The target is the uncharacterized protein AF_2093 from Archaeoglobus fulgidus.

Target sequence: MDVEIVEELSKMLAGRKAVTEEEIRRKAIRCALKIMGARLVGIDAELIEDVTCSLIDCPITLKSLHFSEKVKIGDVLFYHPHVIKPEKEDFEQAYFEYKQSKKFLDAFDIMREVTDRFFEGYEAEGRYMRKYTKDGRNYYAFFSTIDDTFEDVDIHLRMVDEVDGDYVVIVPTENELNPFLKFFKQYSEDAKRAGLKIWVVNPDEKTIDPFIGYPKDFRLLKGFKN

Starting antibody Fv, numbered sequentially along each chain: VH: EVQLVESGGGLVKPGGSLRLSCAASGFTFRLYWMSWVRQAPGKGLEWVGRIKTGEDGGTTDYAAPVKGRFTISRDDSKNTLYLQMNSLKTEDTAVYYCTRSWDMSKGWPLAYWGQGTLVTVSS VL: DIVMTQSPDSLAVSLGERATINCKSSQSVLWSDDELNYLAWYQQKPGQPPKLLMYFASELSKGVPDRFSGSGSGAEFTLTISSLQAEDVAIYYCQQYYSTYTFGGGTKVEIK

Structure prediction before any mutation:
């Protein structure tokens, strides 16, 4: 399980000369979804820590990338492979990914809090894939960003059919609308047809709103705009 | 390949106004901060100001000699940076370069420059 | 503002000889948090925009020949061209990016 996720993450990061721990963690979560699907609910927190550490500290497979070297620039700690010297453009790429990763990671607890409040009265289990259960009905919430959801749309479409219940991707607001407009233009019809739900949390206002799709239980509709 | 092309330079009288444009291509313009740097004829380089991305708040910063007279703006839909120069003075005579910038915590080196556009402020 | 002072203003060096350009900042551009010097060097030829040669005082920009090197820390920095070539005739600027951006006055390098 860990080996498969580490190898997938190493493919995702192939050719990169500089990364941050935050990017590794964000992308580890995405790779774990791809490999494990709904099984993430029970074990996702410890798994993500183990996978992240294996790329930085102790590789567990011959195919794993190993970002063993550290460079601090400003307040950001970058990692790079041994004997590879990153160039300015490599740090720029890593920093763009870091900003996206840090935004997601900083918003994560608030997104979970808002989503837990939306599903008040449900039993909740899991961390990055969080299962909400009430009266035999399940909602599987996966926390991501809209840009990552765009890249992973085929995985999310598959998850709709895989889970026993409803599947929803929870993403934070962005400072600009462009990423949401890009997703809407390219994938909104496919997502609606498949039953994929994407809801948006504003971490500052602690609100949740539908971007794509509504819950099947009409009683949950009142939970939006809180 | 990153390309930056400035335009809008010319001759203008003191007290006048002029608007410079910088057309950007070869990169995702909306993700980068942008700066203006000027160079008076036969003189050194002088940073004019910068505009951040919408993600970073969209704010601007200016060097003291131009603050209150110059305004930097951007149109991400057109991949274009602008410099509105008002109340021009003879000491504003320079070649104006657009540069792609980016800060991590302090500053970041300026690797990509346009060819510049000449602004001459003369009676 | 951090004032950048270059010396000399002009330098004539025989082809193949060493050229040395100095840059002094009015305050340290070394940030204790990352231990990096926020200093760049640029080359500018007539009718062209500046070209980034080095950043963080000593890191060569991509595609810059290894005859260029940088040294120094804190407030005093040196650009060295180990063996001057004809194409190295230019004006060289140092620049701090620790707090906003300020440039040195430039050093014109010529063949003797």

All structures here are predicted, and every outcome is computed from their interfaces rather than measured.

## Variant 1: VH 30

VH R30->Q is predicted to bind far worse than the starting design, which remains the running best. In CDR-H1, the arginine only grazes target E176 and N178, and the glutamine variant cannot be placed reliably. Losing a positive charge near E176 may matter, but such faint contacts do not explain so large a drop.

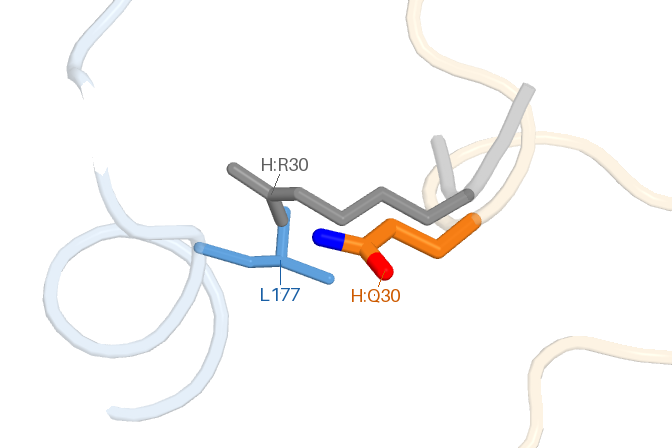
VH R30->Q near target L177, with the old binder laid onto the new pose (old side chain gray, new orange, target blue). Throughout, dashed lines are the polar contacts of just the one model drawn; the text goes by what most predictions agree on, which may be fewer bonds.

## Variant 2: VH 111

VH A111->S leaves predicted binding about the same and is not kept. The CDR-H3 alanine scarcely reaches target K88, whereas serine hydrogen-bonds to it. Losses elsewhere, including VH P109 packing against that lysine, may offset the new bond.

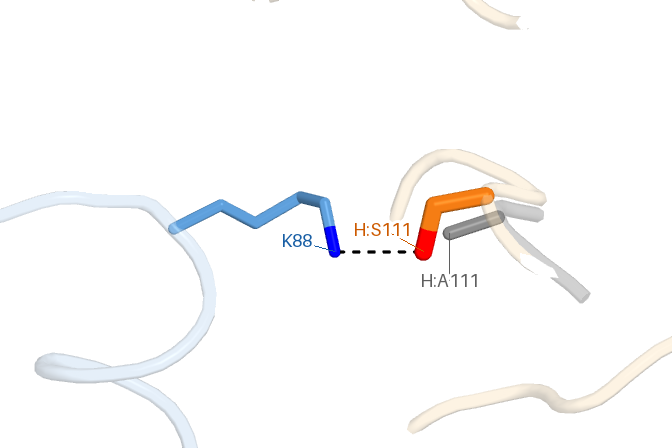
VH A111->S beside target K88.

## Variant 3: VH 111

VH A111->W gives a much poorer predicted binder and is discarded. No dependable pose emerges. Plausibly, the indole is too bulky for the space alanine occupies next to target K88.

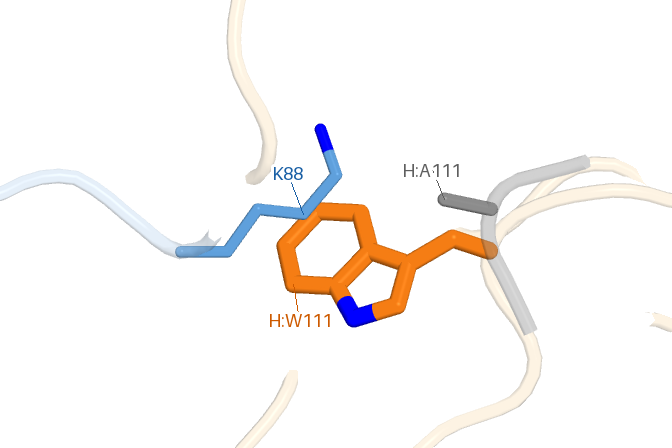
VH A111->W beside target K88.

## Variant 4: VH 111

VH A111->D is predicted to bind far better and becomes the running best. Unlike alanine, aspartate both rests against target K88 and forms a salt bridge with it. The gain comes despite the nearby like charge of target E92, which loses its salt bridge to VH R100. Comparison with serine and tryptophan suggests that this site rewards a compact negative charge.

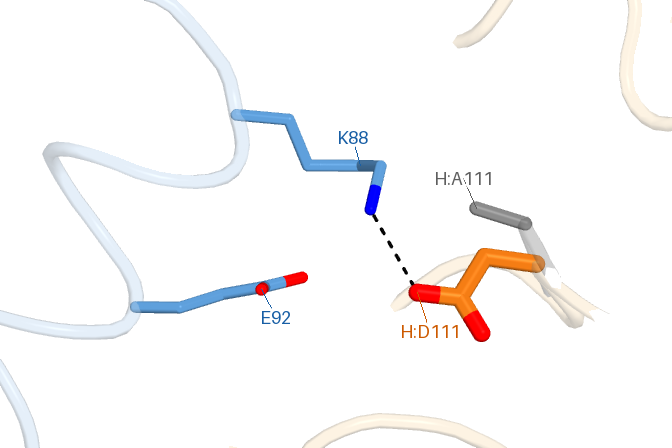
VH A111->D with target K88 and E92.

## Variant 5: VH 108 and VL 31

VH W108->L + VL W31->F is computed to be strongly unfavorable, and neither change is kept. VH W108 lies against target I73, K88, F91 and E92 and hydrogen-bonds to E92, while VL W31 covers target G74. The variant has no reliable pose. Leucine lacks the indole's breadth and hydrogen-bond donor, a plausible cause, though the two changes cannot be separated.

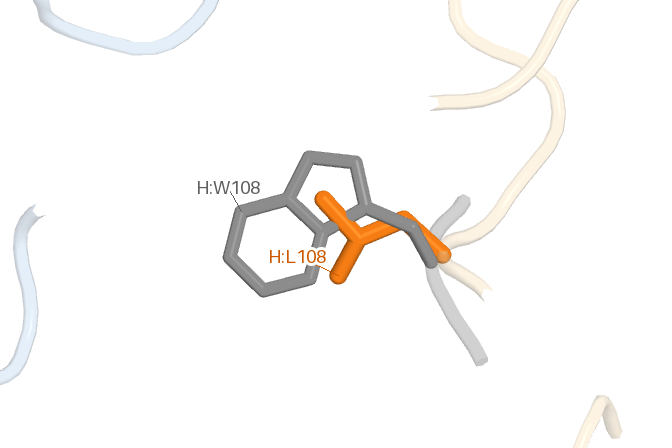
VH W108->L, with the old binder laid onto the new pose and no target residue close enough to draw.

## Variant 6: VH 105 and VL 31

VH S105->M + VL W31->K is far inferior by the score and is set aside. Beforehand, the serine only brushes target D75 and Y95, and the tryptophan rests on target G74. The new placement is too uncertain to interpret, so crowding by methionine and loss of the aromatic face both remain possible explanations.

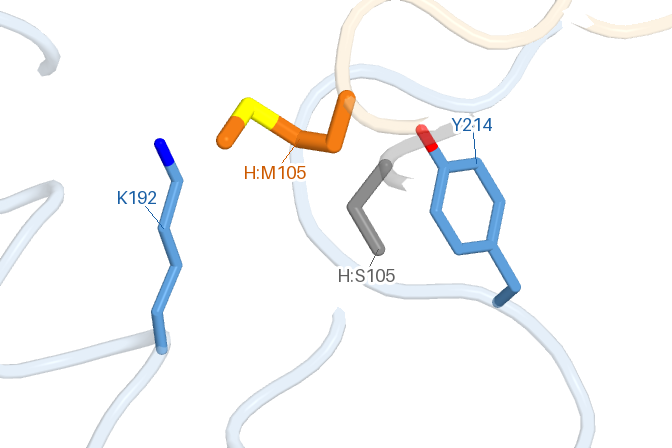
VH S105->M near target K192 and Y214, with the old binder laid onto the new pose.

## Variant 7: VL 31 and 33

For VL W31->Y + VL D33->S, the predicted effect is slightly positive, and both CDR-L1 changes join the running best. Tyrosine preserves the packing against target G74 and adds packing and a hydrogen bond with target D75. Where aspartate made only glancing contact, serine hydrogen-bonds to target K72, D75 and the G74 backbone. Neutral hydroxyls appear to suit this acidic loop, although neither change can be credited alone.

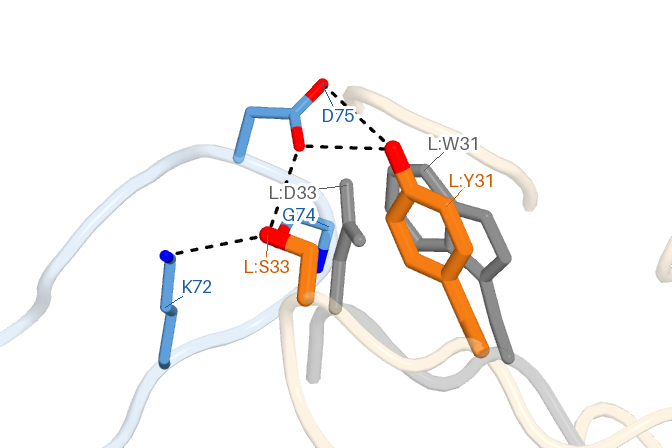
VL W31->Y + VL D33->S with target K72, G74 and D75.

## Variant 8: VH 105

VH S105->V is computed to be roughly neutral and is not carried forward. In the running best, this serine hydrogen-bonds to the target D75 backbone and contacts target Y95 through packing and a main-chain hydrogen bond. Valine retains only a light touch on Y95, suggesting that those bonds contribute little overall.

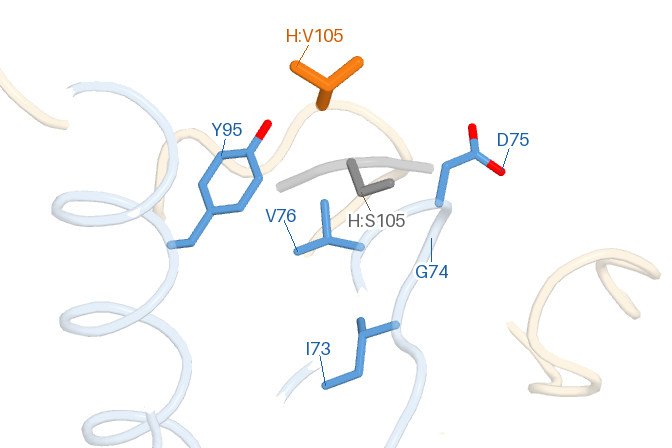
VH S105->V with target I73, G74, D75, V76 and Y95.

## Variant 9: VH 55 and VL 33

VH E55->S + VL S33->W is predicted to bind about as well as the running best, which stays in place. Serine gives up the CDR-H2 glutamate's salt bridges to target K99 and K103. At VL 33, hydrogen bonds give way to tryptophan packing across target K72, G74, D75 and V76. Added surface may balance the lost polar contacts, or each change may matter little.

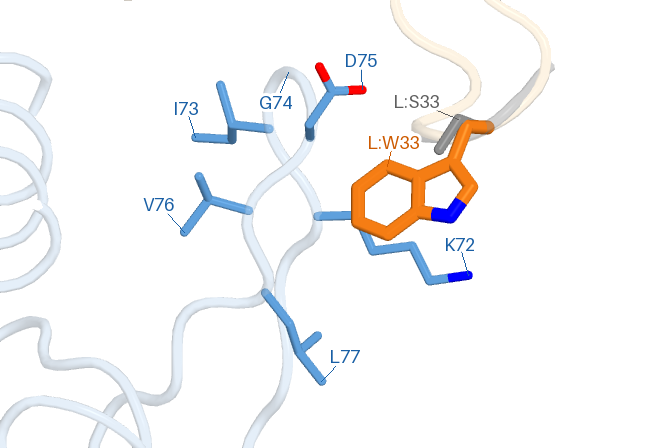
VL S33->W along target residues K72 to L77.

## Variant 10: VL 55 and 61

VL Y55->I + VL S61->Q makes a poorer predicted binder and is dropped. Isoleucine, like the framework tyrosine, sits against target K88, which glutamine just reaches from a previously unengaged position. However, VH W108 loses packing with target I73 and F91, and VL F56 with I73. The tyrosine may support this aromatic arrangement, but its role is not isolated.

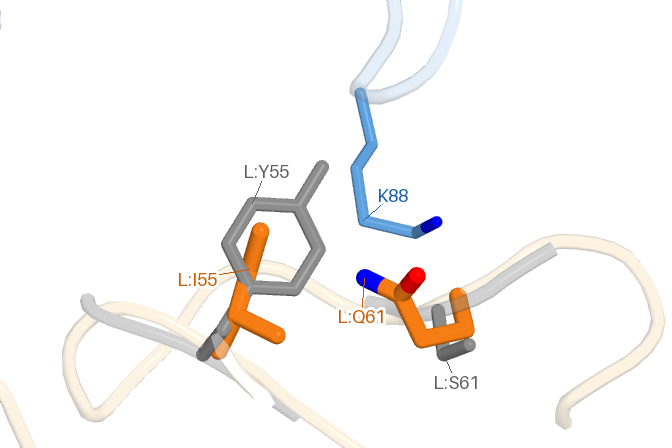
VL Y55->I + VL S61->Q around target K88.

## Variant 11: VH 54 and VL 61

VH G54->K + VL S61->E is computed to be favorable and becomes the running best. Neither original residue has a steady target contact. The CDR-L2 glutamate now forms a salt bridge with target K88, despite lying near target E89, while the lysine only skims target N175 and E176. Further charge pairing at K88 is a plausible explanation, though neither change is tested alone.

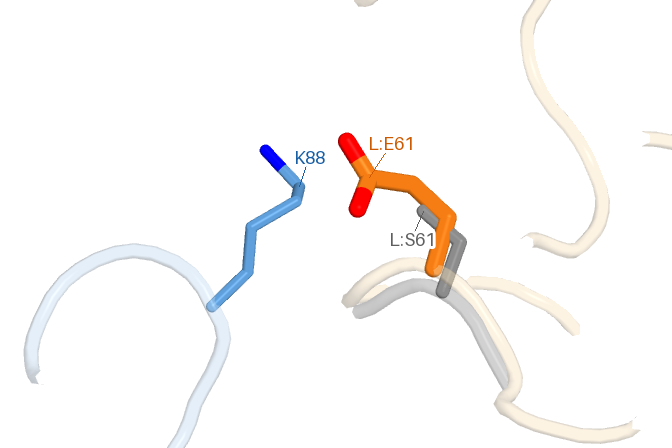
VL S61->E beside target K88.

## Variant 12: VH 111

The predicted effect of VH D111->E is negative, so aspartate stays. The salt bridge to target K88 survives, but the longer side chain lies close to target E89 as well as E92. Elsewhere, VH E55 loses its salt bridge to target K99, and VH W102 its hydrogen bond to the E92 backbone. The extra methylene probably adds repulsion and shifts the fit.

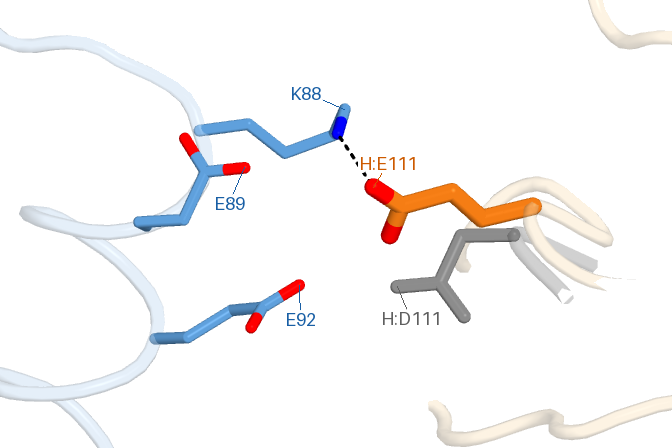
VH D111->E with target K88, E89 and E92.

## Variant 13: VL 34

VL D34->E is predicted to bind worse and is not kept. Both acids pack against target K72, I73 and G74 and hydrogen-bond to the G74 backbone, so their own contacts do not explain the difference. Nearby VL Y31, however, loses its hold on target G74 and D75, suggesting that the longer side chain disturbs CDR-L1.

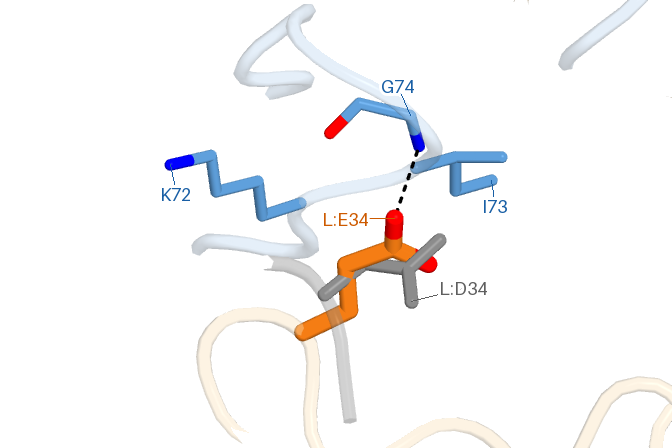
VL D34->E with target K72, I73 and G74.

## Variant 14: VH 104 and VL 31

VH M104->I + VL Y31->K is a far poorer predicted binder, leaving the running best unchanged. Isoleucine keeps methionine's contact with target Y95 and adds I73 and F78, but lysine retains none of tyrosine's contacts with target G74 and D75. As in variants 5 and 6, a large loss accompanies a change at VL 31, but a simultaneous CDR-H3 change prevents firm attribution.

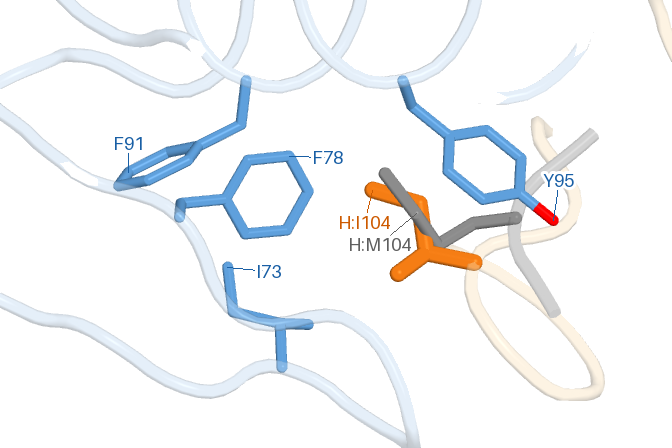
VH M104->I with target I73, F78, F91 and Y95.

## What the predictions favor

The overall best is variant 11, which carries VH G54->K + VH A111->D + VL W31->Y + VL D33->S + VL S61->E. Its interface is confidently modelled, and it is predicted to bind far better than the start.

Final sequence: VH: EVQLVESGGGLVKPGGSLRLSCAASGFTFRLYWMSWVRQAPGKGLEWVGRIKTKEDGGTTDYAAPVKGRFTISRDDSKNTLYLQMNSLKTEDTAVYYCTRSWDMSKGWPLDYWGQGTLVTVSS VL: DIVMTQSPDSLAVSLGERATINCKSSQSVLYSSDELNYLAWYQQKPGQPPKLLMYFASELEKGVPDRFSGSGSGAEFTLTISSLQAEDVAIYYCQQYYSTYTFGGGTKVEIK

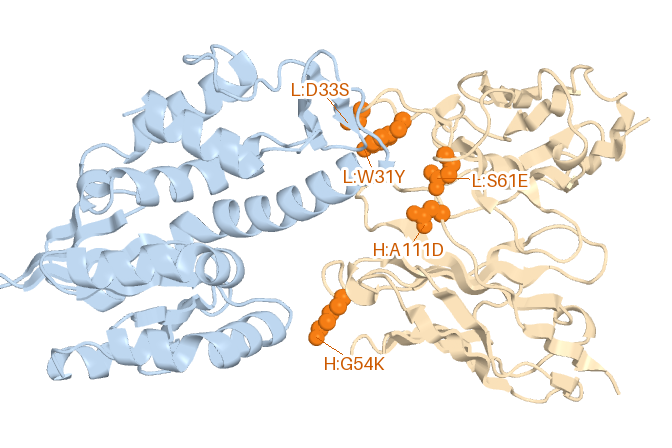
The whole final complex, with the target pale blue, the binder pale orange and side chains that differ from the start as orange spheres.

The predictions most clearly favor negative charge beside target K88: a short aspartate at VH 111, probably helped by glutamate at VL 61. Along target K72 to D75, they favor tyrosine at VL 31 together with serine at VL 33, and aspartate at VL 34. They also support retaining the aromatic packing of VH W108 and VL Y55, though only paired changes test these. VH E55, D56 and D103 pair with target K99, but E55 appears replaceable in at least one combination.

The changes to avoid are bulk at VH 111, lengthening the aspartate at VH 111 or VL 34, glutamine in place of VH R30 and, less certainly, lysine at VL 31. Because target K88 sits among acidic residues, the reach of a complementary side chain appears to matter along with its charge.